The starting design was an 85-residue minibinder that laid its second and third helices against the ribosomal silencing factor RsfS from Verrucomicrobiota. All structures and binding effects described here were computed, and none was measured.

Target sequence: MKKPSGLALAKLCREISLDKKALNPVIIDLRNIASMTDYFVIVSAQSEPQLKAIANALEKTLKDDHGVRPIATDGFPASQWIVVDYGDVLVHIFHETKRKMYALEELWGDAPVIA

Starting binder: EEEFLRELGKKLEKEEKKVEKEVPKEGMKNAAKEILKVAEKFAKRMEEEGEDDPEELDEARNFFVPLHKAALRRVKREKEAAEAQ

A model of the two together, with the target as the first chain:
Amino acid sequence: MKKPSGLALAKLCREISLDKKALNPVIIDLRNIASMTDYFVIVSAQSEPQLKAIANALEKTLKDDHGVRPIATDGFPASQWIVVDYGDVLVHIFHETKRKMYALEELWGDAPVIA
Amino acid sequence: EEEFLRELGKKLEKEEKKVEKEVPKEGMKNAAKEILKVAEKFAKRMEEEGEDDPEELDEARNFFVPLHKAALRRVKREKEAAEAQ
Repeated sequence: MKKPSGLALAKLCREISLDKKALNPVIIDLRNIASMTDYFVIVSAQSEPQLKAIANALEKTLKDDHGVRPIATDGFPASQWIVVDYGDVLVHIFHETKRKMYALEELWGDAPVIA
Repeated sequence: EEEFLRELGKKLEKEEKKVEKEVPKEGMKNAAKEILKVAEKFAKRMEEEGEDDPEELDEARNFFVPLHKAALRRVKREKEAAEAQ
């Protein structure tokens, strides 16, 4: 069975996050713009427990249902952001205030946004 | 802005030294350049909005380090894929 990668993986991460009530999800296409990954998935959470729940749901669902594990996870709920590196996709889970402060959509504003 | 970028650069160099034997030097240089460019945009925006509180800037340096590490991991994976061909 083929493991999801690239845009398909990005969309799956968005869906899992939405199941945990993540807000304002976006996918940013970084191919030919940045070297660190192909896609950002950026979602917002309203609390530190929700940040942790989203990250845990991503790891558990992708592992159990798709055989996909993260290469690395960084950040902490106490810092109000978590980043999960899946290679082709970096998933950013921000508390709402940190989402607004960093505004990654603006920092990579030349990148296409995928709905 | 200059202090933020200088201190971030030191953190990036520290991460680079951990993997310098495994990651191509040109790829490491490019990865650092990309991170510092985005961090400069961030710092300029924070200064323009009057939100350059030292504690928040210190936290922001810790935010950009994981992105740099992801870039280094990708450079390594691409080198390994090329060598396997």

On the binder's helix 2, Val38 and Phe42 lay against the target's Leu107, while Arg45 paired with target Glu106. On helix 3, Phe63 sat among the target's Trp81, Phe94, Tyr102 and Leu104. Further along, binder Lys69, Arg73 and Arg74 formed salt bridges with the target's Asp74, Asp85 and Asp38. Each variant was compared with the incumbent, the best design up to that point.

## Variant 1: A71Q

In the A71Q variant, predicted recognition of the target was better. Ala71, on binder helix 3, had rested against Met36 in a target loop. Glutamine kept that contact and added a hydrogen bond to the neighboring Ser35, so its longer reach and polar tip probably both helped. This variant became the incumbent.

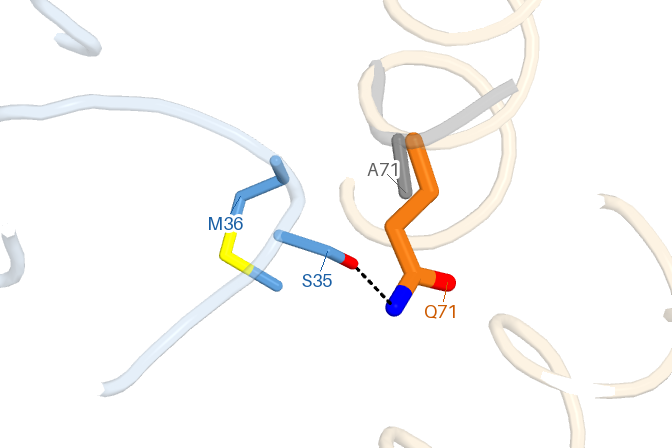
A71Q beside target Ser35 and Met36, with the old side chain gray, the new one orange and target residues blue. The close-ups each come from a single predicted structure, whose polar contacts are dashed; only those that persist from model to model count as bonds in the text.

## Variant 2: E59Q, A60V, K69L, R74Y

The predicted effect of combining E59Q, A60V, K69L and R74Y on helix 3 was unfavorable. Binder positions 59 and 60 changed little in their contacts, but Leu69 lost the salt bridge to target Asp74. Tyr74 traded arginine's bonds with target Thr37 and Asp38 for packing against Ser35 and Met36. Removing two positive charges opposite acidic residues was a plausible cause, though no mutation was isolated.

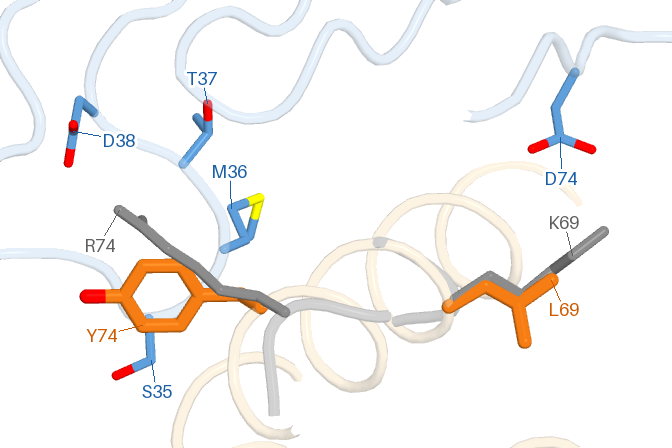
R74Y and K69L with target Ser35, Met36, Thr37, Asp38 and Asp74.

## Variant 3: F63L

Computationally, the binder carrying F63L bound less well than the incumbent. Leucine touched the same target residues as phenylalanine: Trp81, Phe94, Tyr102 and Leu104. A smaller side chain without a flat ring may have filled this aromatic pocket less snugly. Binder Ala60 also lost contact with target Tyr102.

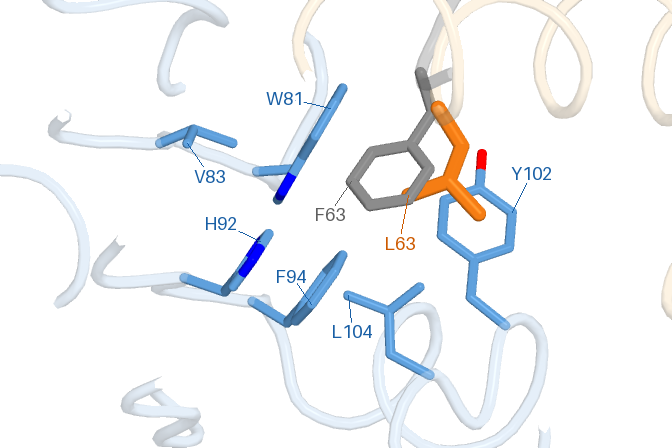
F63L among target Trp81, Val83, His92, Phe94, Tyr102 and Leu104.

## Variant 4: A70L

With A70L, modelled recognition was poorer. Ala70 on helix 3 had touched target Leu90, and leucine reached Val83 and Asp85 as well. However, binder Pro66 and Lys69 both lost hold of target Asp74. The extra bulk may have nudged the helix, gaining local packing at the cost of a salt bridge.

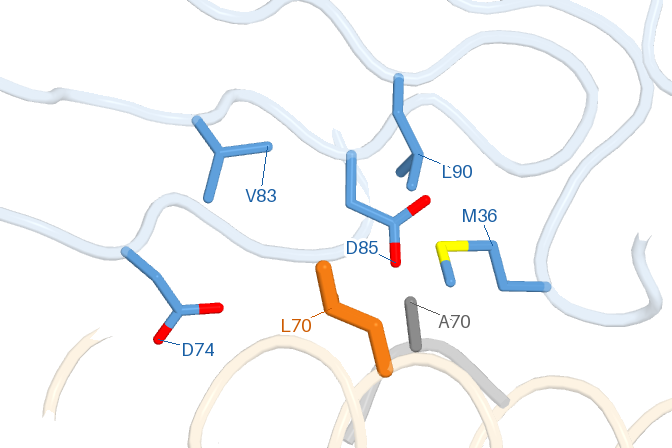
A70L near target Met36, Asp74, Val83, Asp85 and Leu90.

## Variant 5: R73P

The effect of R73P on predicted binding was strongly unfavorable. Arg73 had bridged the target's Asp74 and Asp85 and lain against Ala72. The variant could not be placed reliably on the target, so its contacts were unknown. Proline removes the charge and lacks the backbone hydrogen that a helix needs, and either could have mattered.

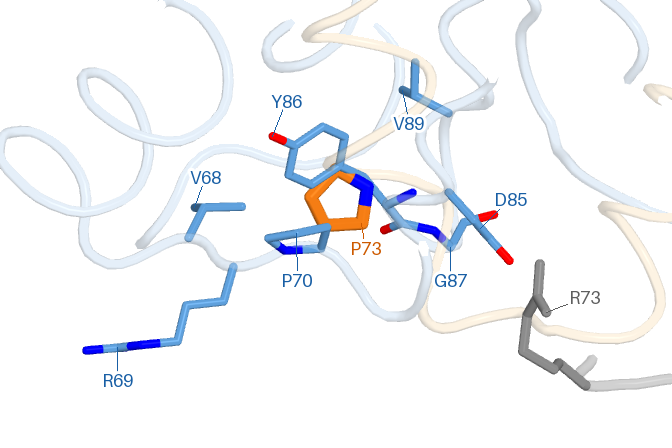
R73P laid onto the earlier design's pose, near target Arg69, Pro70, Asp85, Tyr86 and Gly87.

## Variant 6: F42L

The binder carrying F42L was computed to bind better than the incumbent. Phe42 on helix 2 had touched target Met101, Tyr102 and Leu107, and leucine kept only the last two. Meanwhile, the backbone of binder Ala60 gained a hydrogen bond to Tyr102, and binder Phe63 reached target His92. The smaller residue may have let helix 3 settle closer. F42L joined A71Q in the incumbent.

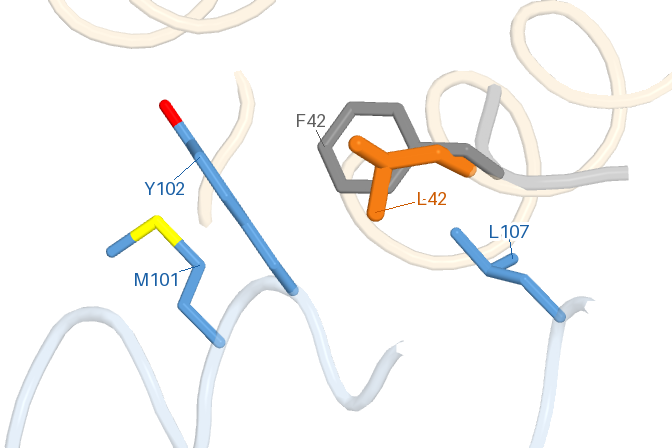
F42L against target Met101, Tyr102 and Leu107.

## Variant 7: E51Y

In the E51Y variant, predicted recognition was essentially unchanged. This binder loop position touched target Met101 as either glutamate or tyrosine. Binder Met46 gained contact with Met101, while Lys41 stopped packing against target Leu107, perhaps an even trade. The incumbent stayed.

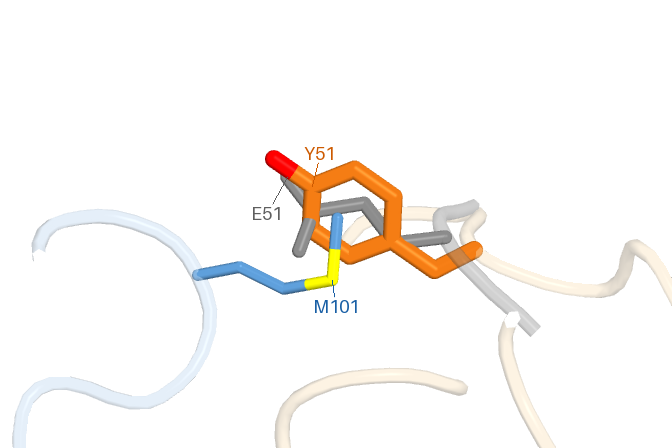
E51Y beside target Met101.

## Variant 8: A60Y, F63Y, P66H, Q71W

Together, A60Y, F63Y, P66H and Q71W had a strongly unfavorable effect on modelled binding. Each enlarged a helix 3 side chain and added contacts: Tyr60 reached target Met101, Tyr63 hydrogen-bonded to His92, His66 bonded to Asp74, and Trp71 packed against Ser35. Yet binder Glu34 lost its grip on target Ala34 and Ser35. The combined bulk may have crowded the interface, but no single mutation could be blamed.

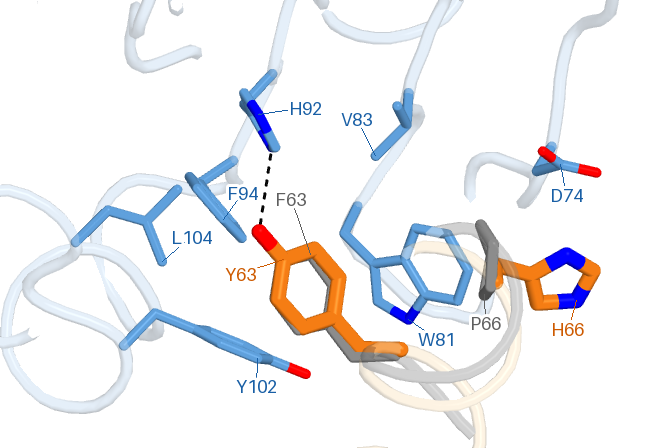
F63Y and P66H with target Asp74, Trp81, Val83, His92, Phe94 and Tyr102.

## Variant 9: Q71M

The Q71M binder was predicted to bind less well than the incumbent. Methionine preserved the packing against target Met36 but gave up the hydrogen bond to Ser35. Since the two side chains are similar in length, glutamine's polar tip seemed to matter at this size.

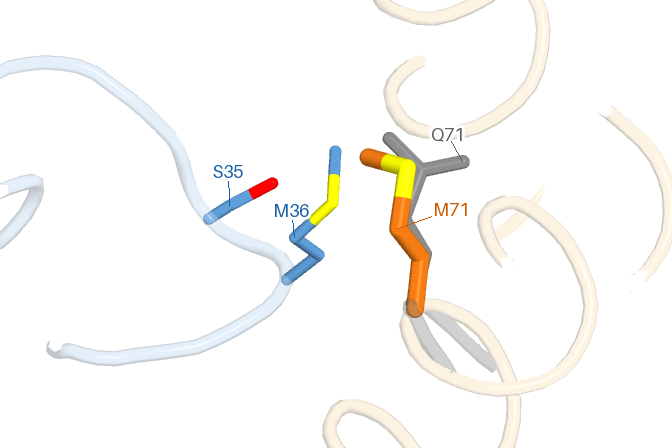
Q71M beside target Ser35 and Met36.

## Variant 10: E34R, F63I, R74K, R77K

With E34R, F63I, R74K and R77K, computed recognition was much poorer. Binder Ile63 retained only Trp81 and Tyr102 from the target's aromatic pocket. Binder Lys74 shifted from Thr37 and Asp38 toward Ser35 and Met36, Arg34 kept some bonding to Ser35, and Lys77 made no lasting contact. An underfilled pocket and a lost salt bridge were likely contributors, though their shares were unknown.

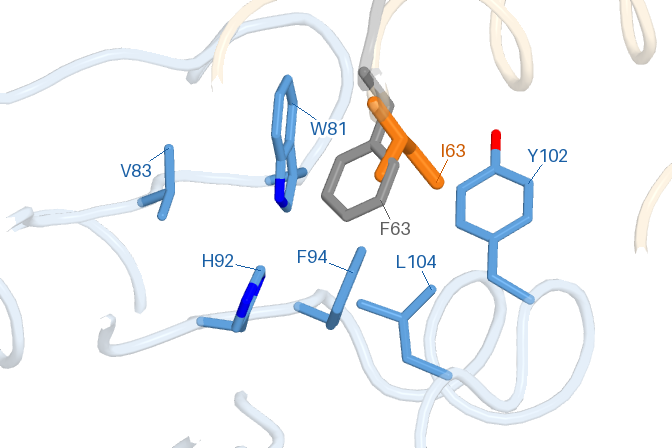
F63I among target Trp81, Val83, His92, Phe94, Tyr102 and Leu104.

## Variant 11: E1S, M46L, E51Y, P66V

The predicted effect of E1S, M46L, E51Y and P66V together was favorable. Binder Leu46 packed against target Met101, which methionine had only grazed, and Tyr51 touched it too. Val66 kept proline's contacts with target Asp74 and Trp81 and added Val83, which binder Phe63 now also reached. Replacing proline may have steadied helix 3 as well. Position 1 stayed clear of the target. E51Y alone had been neutral, but the gain could not be assigned to any one mutation. All four entered the incumbent.

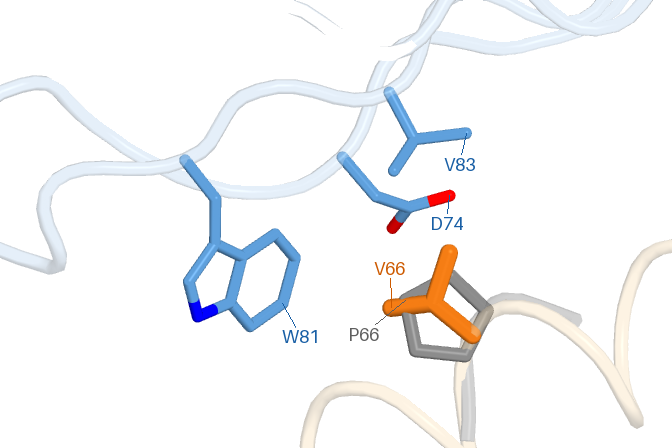
P66V against target Asp74, Trp81 and Val83.

## Variant 12: Q71W

Computationally, the binder carrying Q71W bound about as well as the incumbent. Tryptophan lost the hydrogen bond to target Ser35 but spread across Ala34, Ser35 and Met36, while binder Glu34 lost its own bonds to Ser35. Broad packing apparently compensated in a way that methionine's had not. Gln71 was retained.

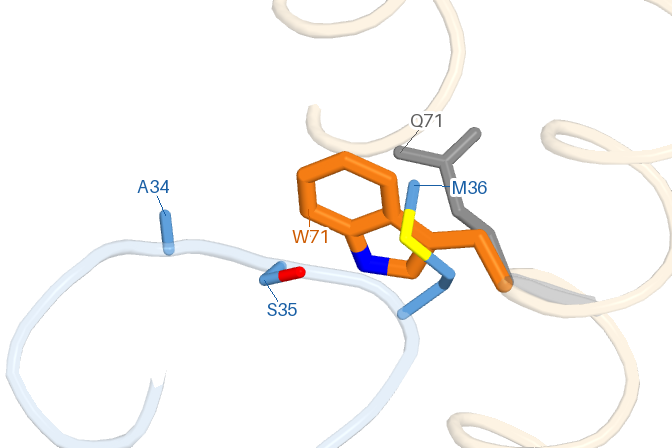
Q71W over target Ala34, Ser35 and Met36.

## Variant 13: I35V, A70K, Q71G, R74K

In the variant with I35V, A70K, Q71G and R74K, predicted recognition was poorer. Binder Lys70 gained a salt bridge to target Asp85 and a hydrogen bond to the Gly87 backbone. Against that, Gly71 lost the Ser35 bond and only brushed Met36, Lys74 let go of Thr37 and Asp38, and Val35 made no stable contact. Weaker attachment to this target loop may have outweighed the new bonds, and glycine may also have loosened the helix.

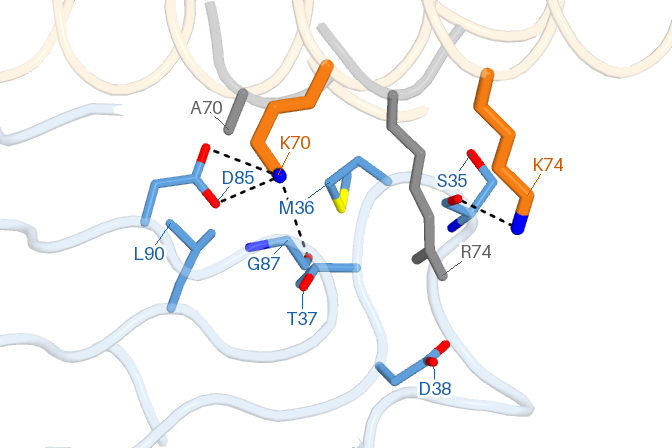
A70K and R74K with target Ser35, Thr37, Asp38, Asp85, Gly87 and Leu90.

## Variant 14: E34L

E34L had no appreciable effect on modelled binding. On helix 2, leucine kept contact with target Ala34 but lost glutamate's hydrogen bonds to Ser35. Those bonds seemed dispensable, although a new one between binder Glu59 and target Trp81 may have offset them. The mutation was not kept.

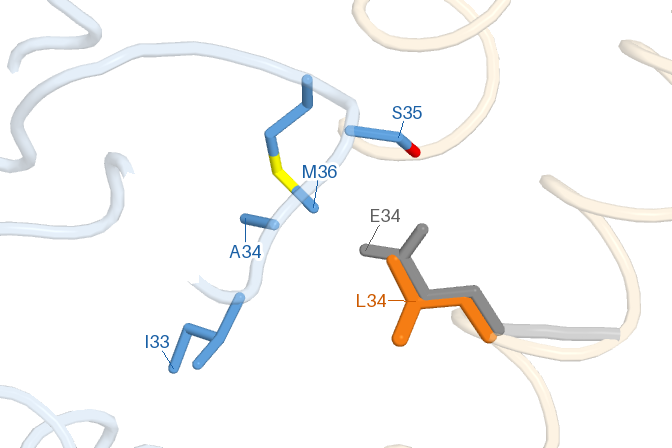
E34L near target Ile33, Ala34, Ser35 and Met36.

## Variant 15: R77Y

The binder carrying R77Y was expected to bind comparably to the incumbent. Arg77, late in helix 3, had leaned on target Ile71, whereas tyrosine found no steady partner. This peripheral contact probably contributed little, and the incumbent stayed.

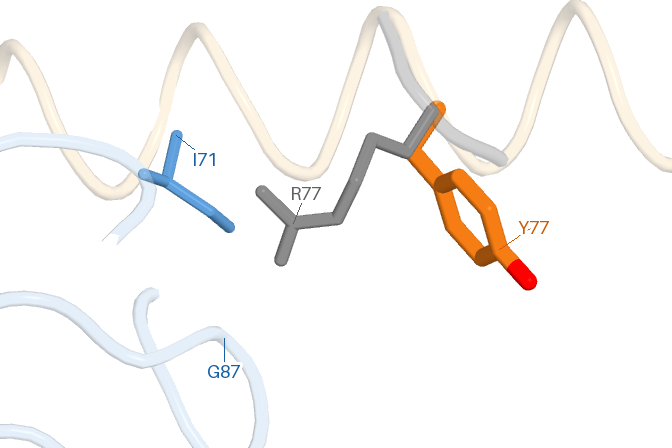
R77Y near target Ile71 and Gly87.

## Variant 16: Y51L, F63L, Q71N, R74K

With Y51L, F63L, Q71N and R74K, computed recognition was poorer. Binder Leu51 still touched target Met101, but Leu63 lost Val83 and His92. The shorter Asn71 bonded to the Met36 backbone instead of Ser35, and Lys74 kept the Asp38 salt bridge but lost Thr37. F63L had been unfavorable alone and was a reasonable suspect, though the others may have contributed.

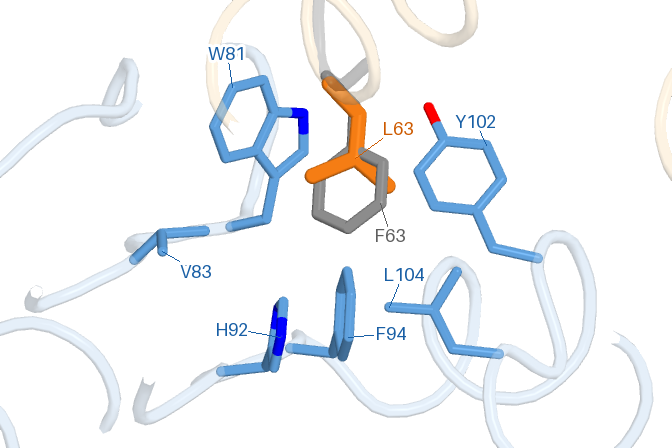
F63L with target Trp81, Val83, His92, Phe94, Tyr102 and Leu104.

## The final design

The best design was variant 11, which carried E1S, F42L, M46L, E51Y, P66V and A71Q. It was predicted to bind far better than the start, with a confidently modelled interface.

Final binder: SEEFLRELGKKLEKEEKKVEKEVPKEGMKNAAKEILKVAEKLAKRLEEEGYDDPEELDEARNFFVVLHKAQLRRVKREKEAAEAQ

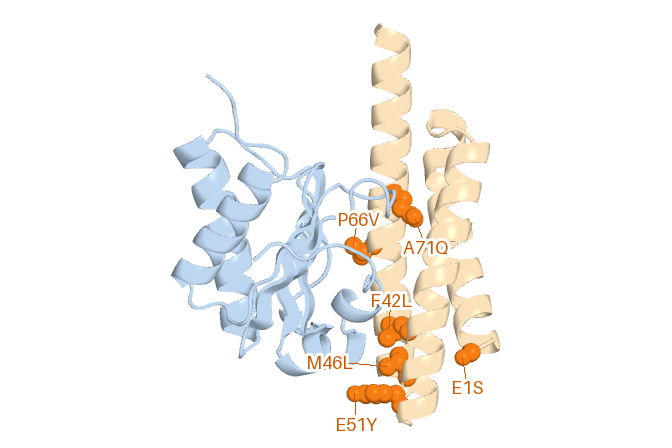
The final complex, with the target pale blue, the binder pale orange and side chains that differ from the start as orange spheres.

## What the target wanted

The predictions favored phenylalanine at binder position 63, filling the target pocket lined by Trp81, Val83, His92, Phe94, Tyr102 and Leu104. Around it they favored modest nonpolar side chains: leucine at 42, alanine at 70 and, as part of a combined change, leucine at 46 and valine at 66. At 71, the target's Ser35 and Met36 suited glutamine's hydrogen bond or, equally, tryptophan's broad surface.

The best models also kept binder Lys69, Arg73 and Arg74 opposite the target's Asp74, Asp85 and Asp38, although lysine and Arg74 were only ever replaced in combinations. Binder Val38, Lys41 and Arg45 held the target's Met101 to Trp108 stretch but were never varied. Positions 34, 51 and 77 tolerated the single substitutions tried.

The predictions argued against proline at 73, a smaller aliphatic residue at 63, leucine at 70, methionine at 71, and enlarging several helix 3 side chains at once. Added contacts alone did not reliably improve predicted binding, especially when existing ones were lost nearby.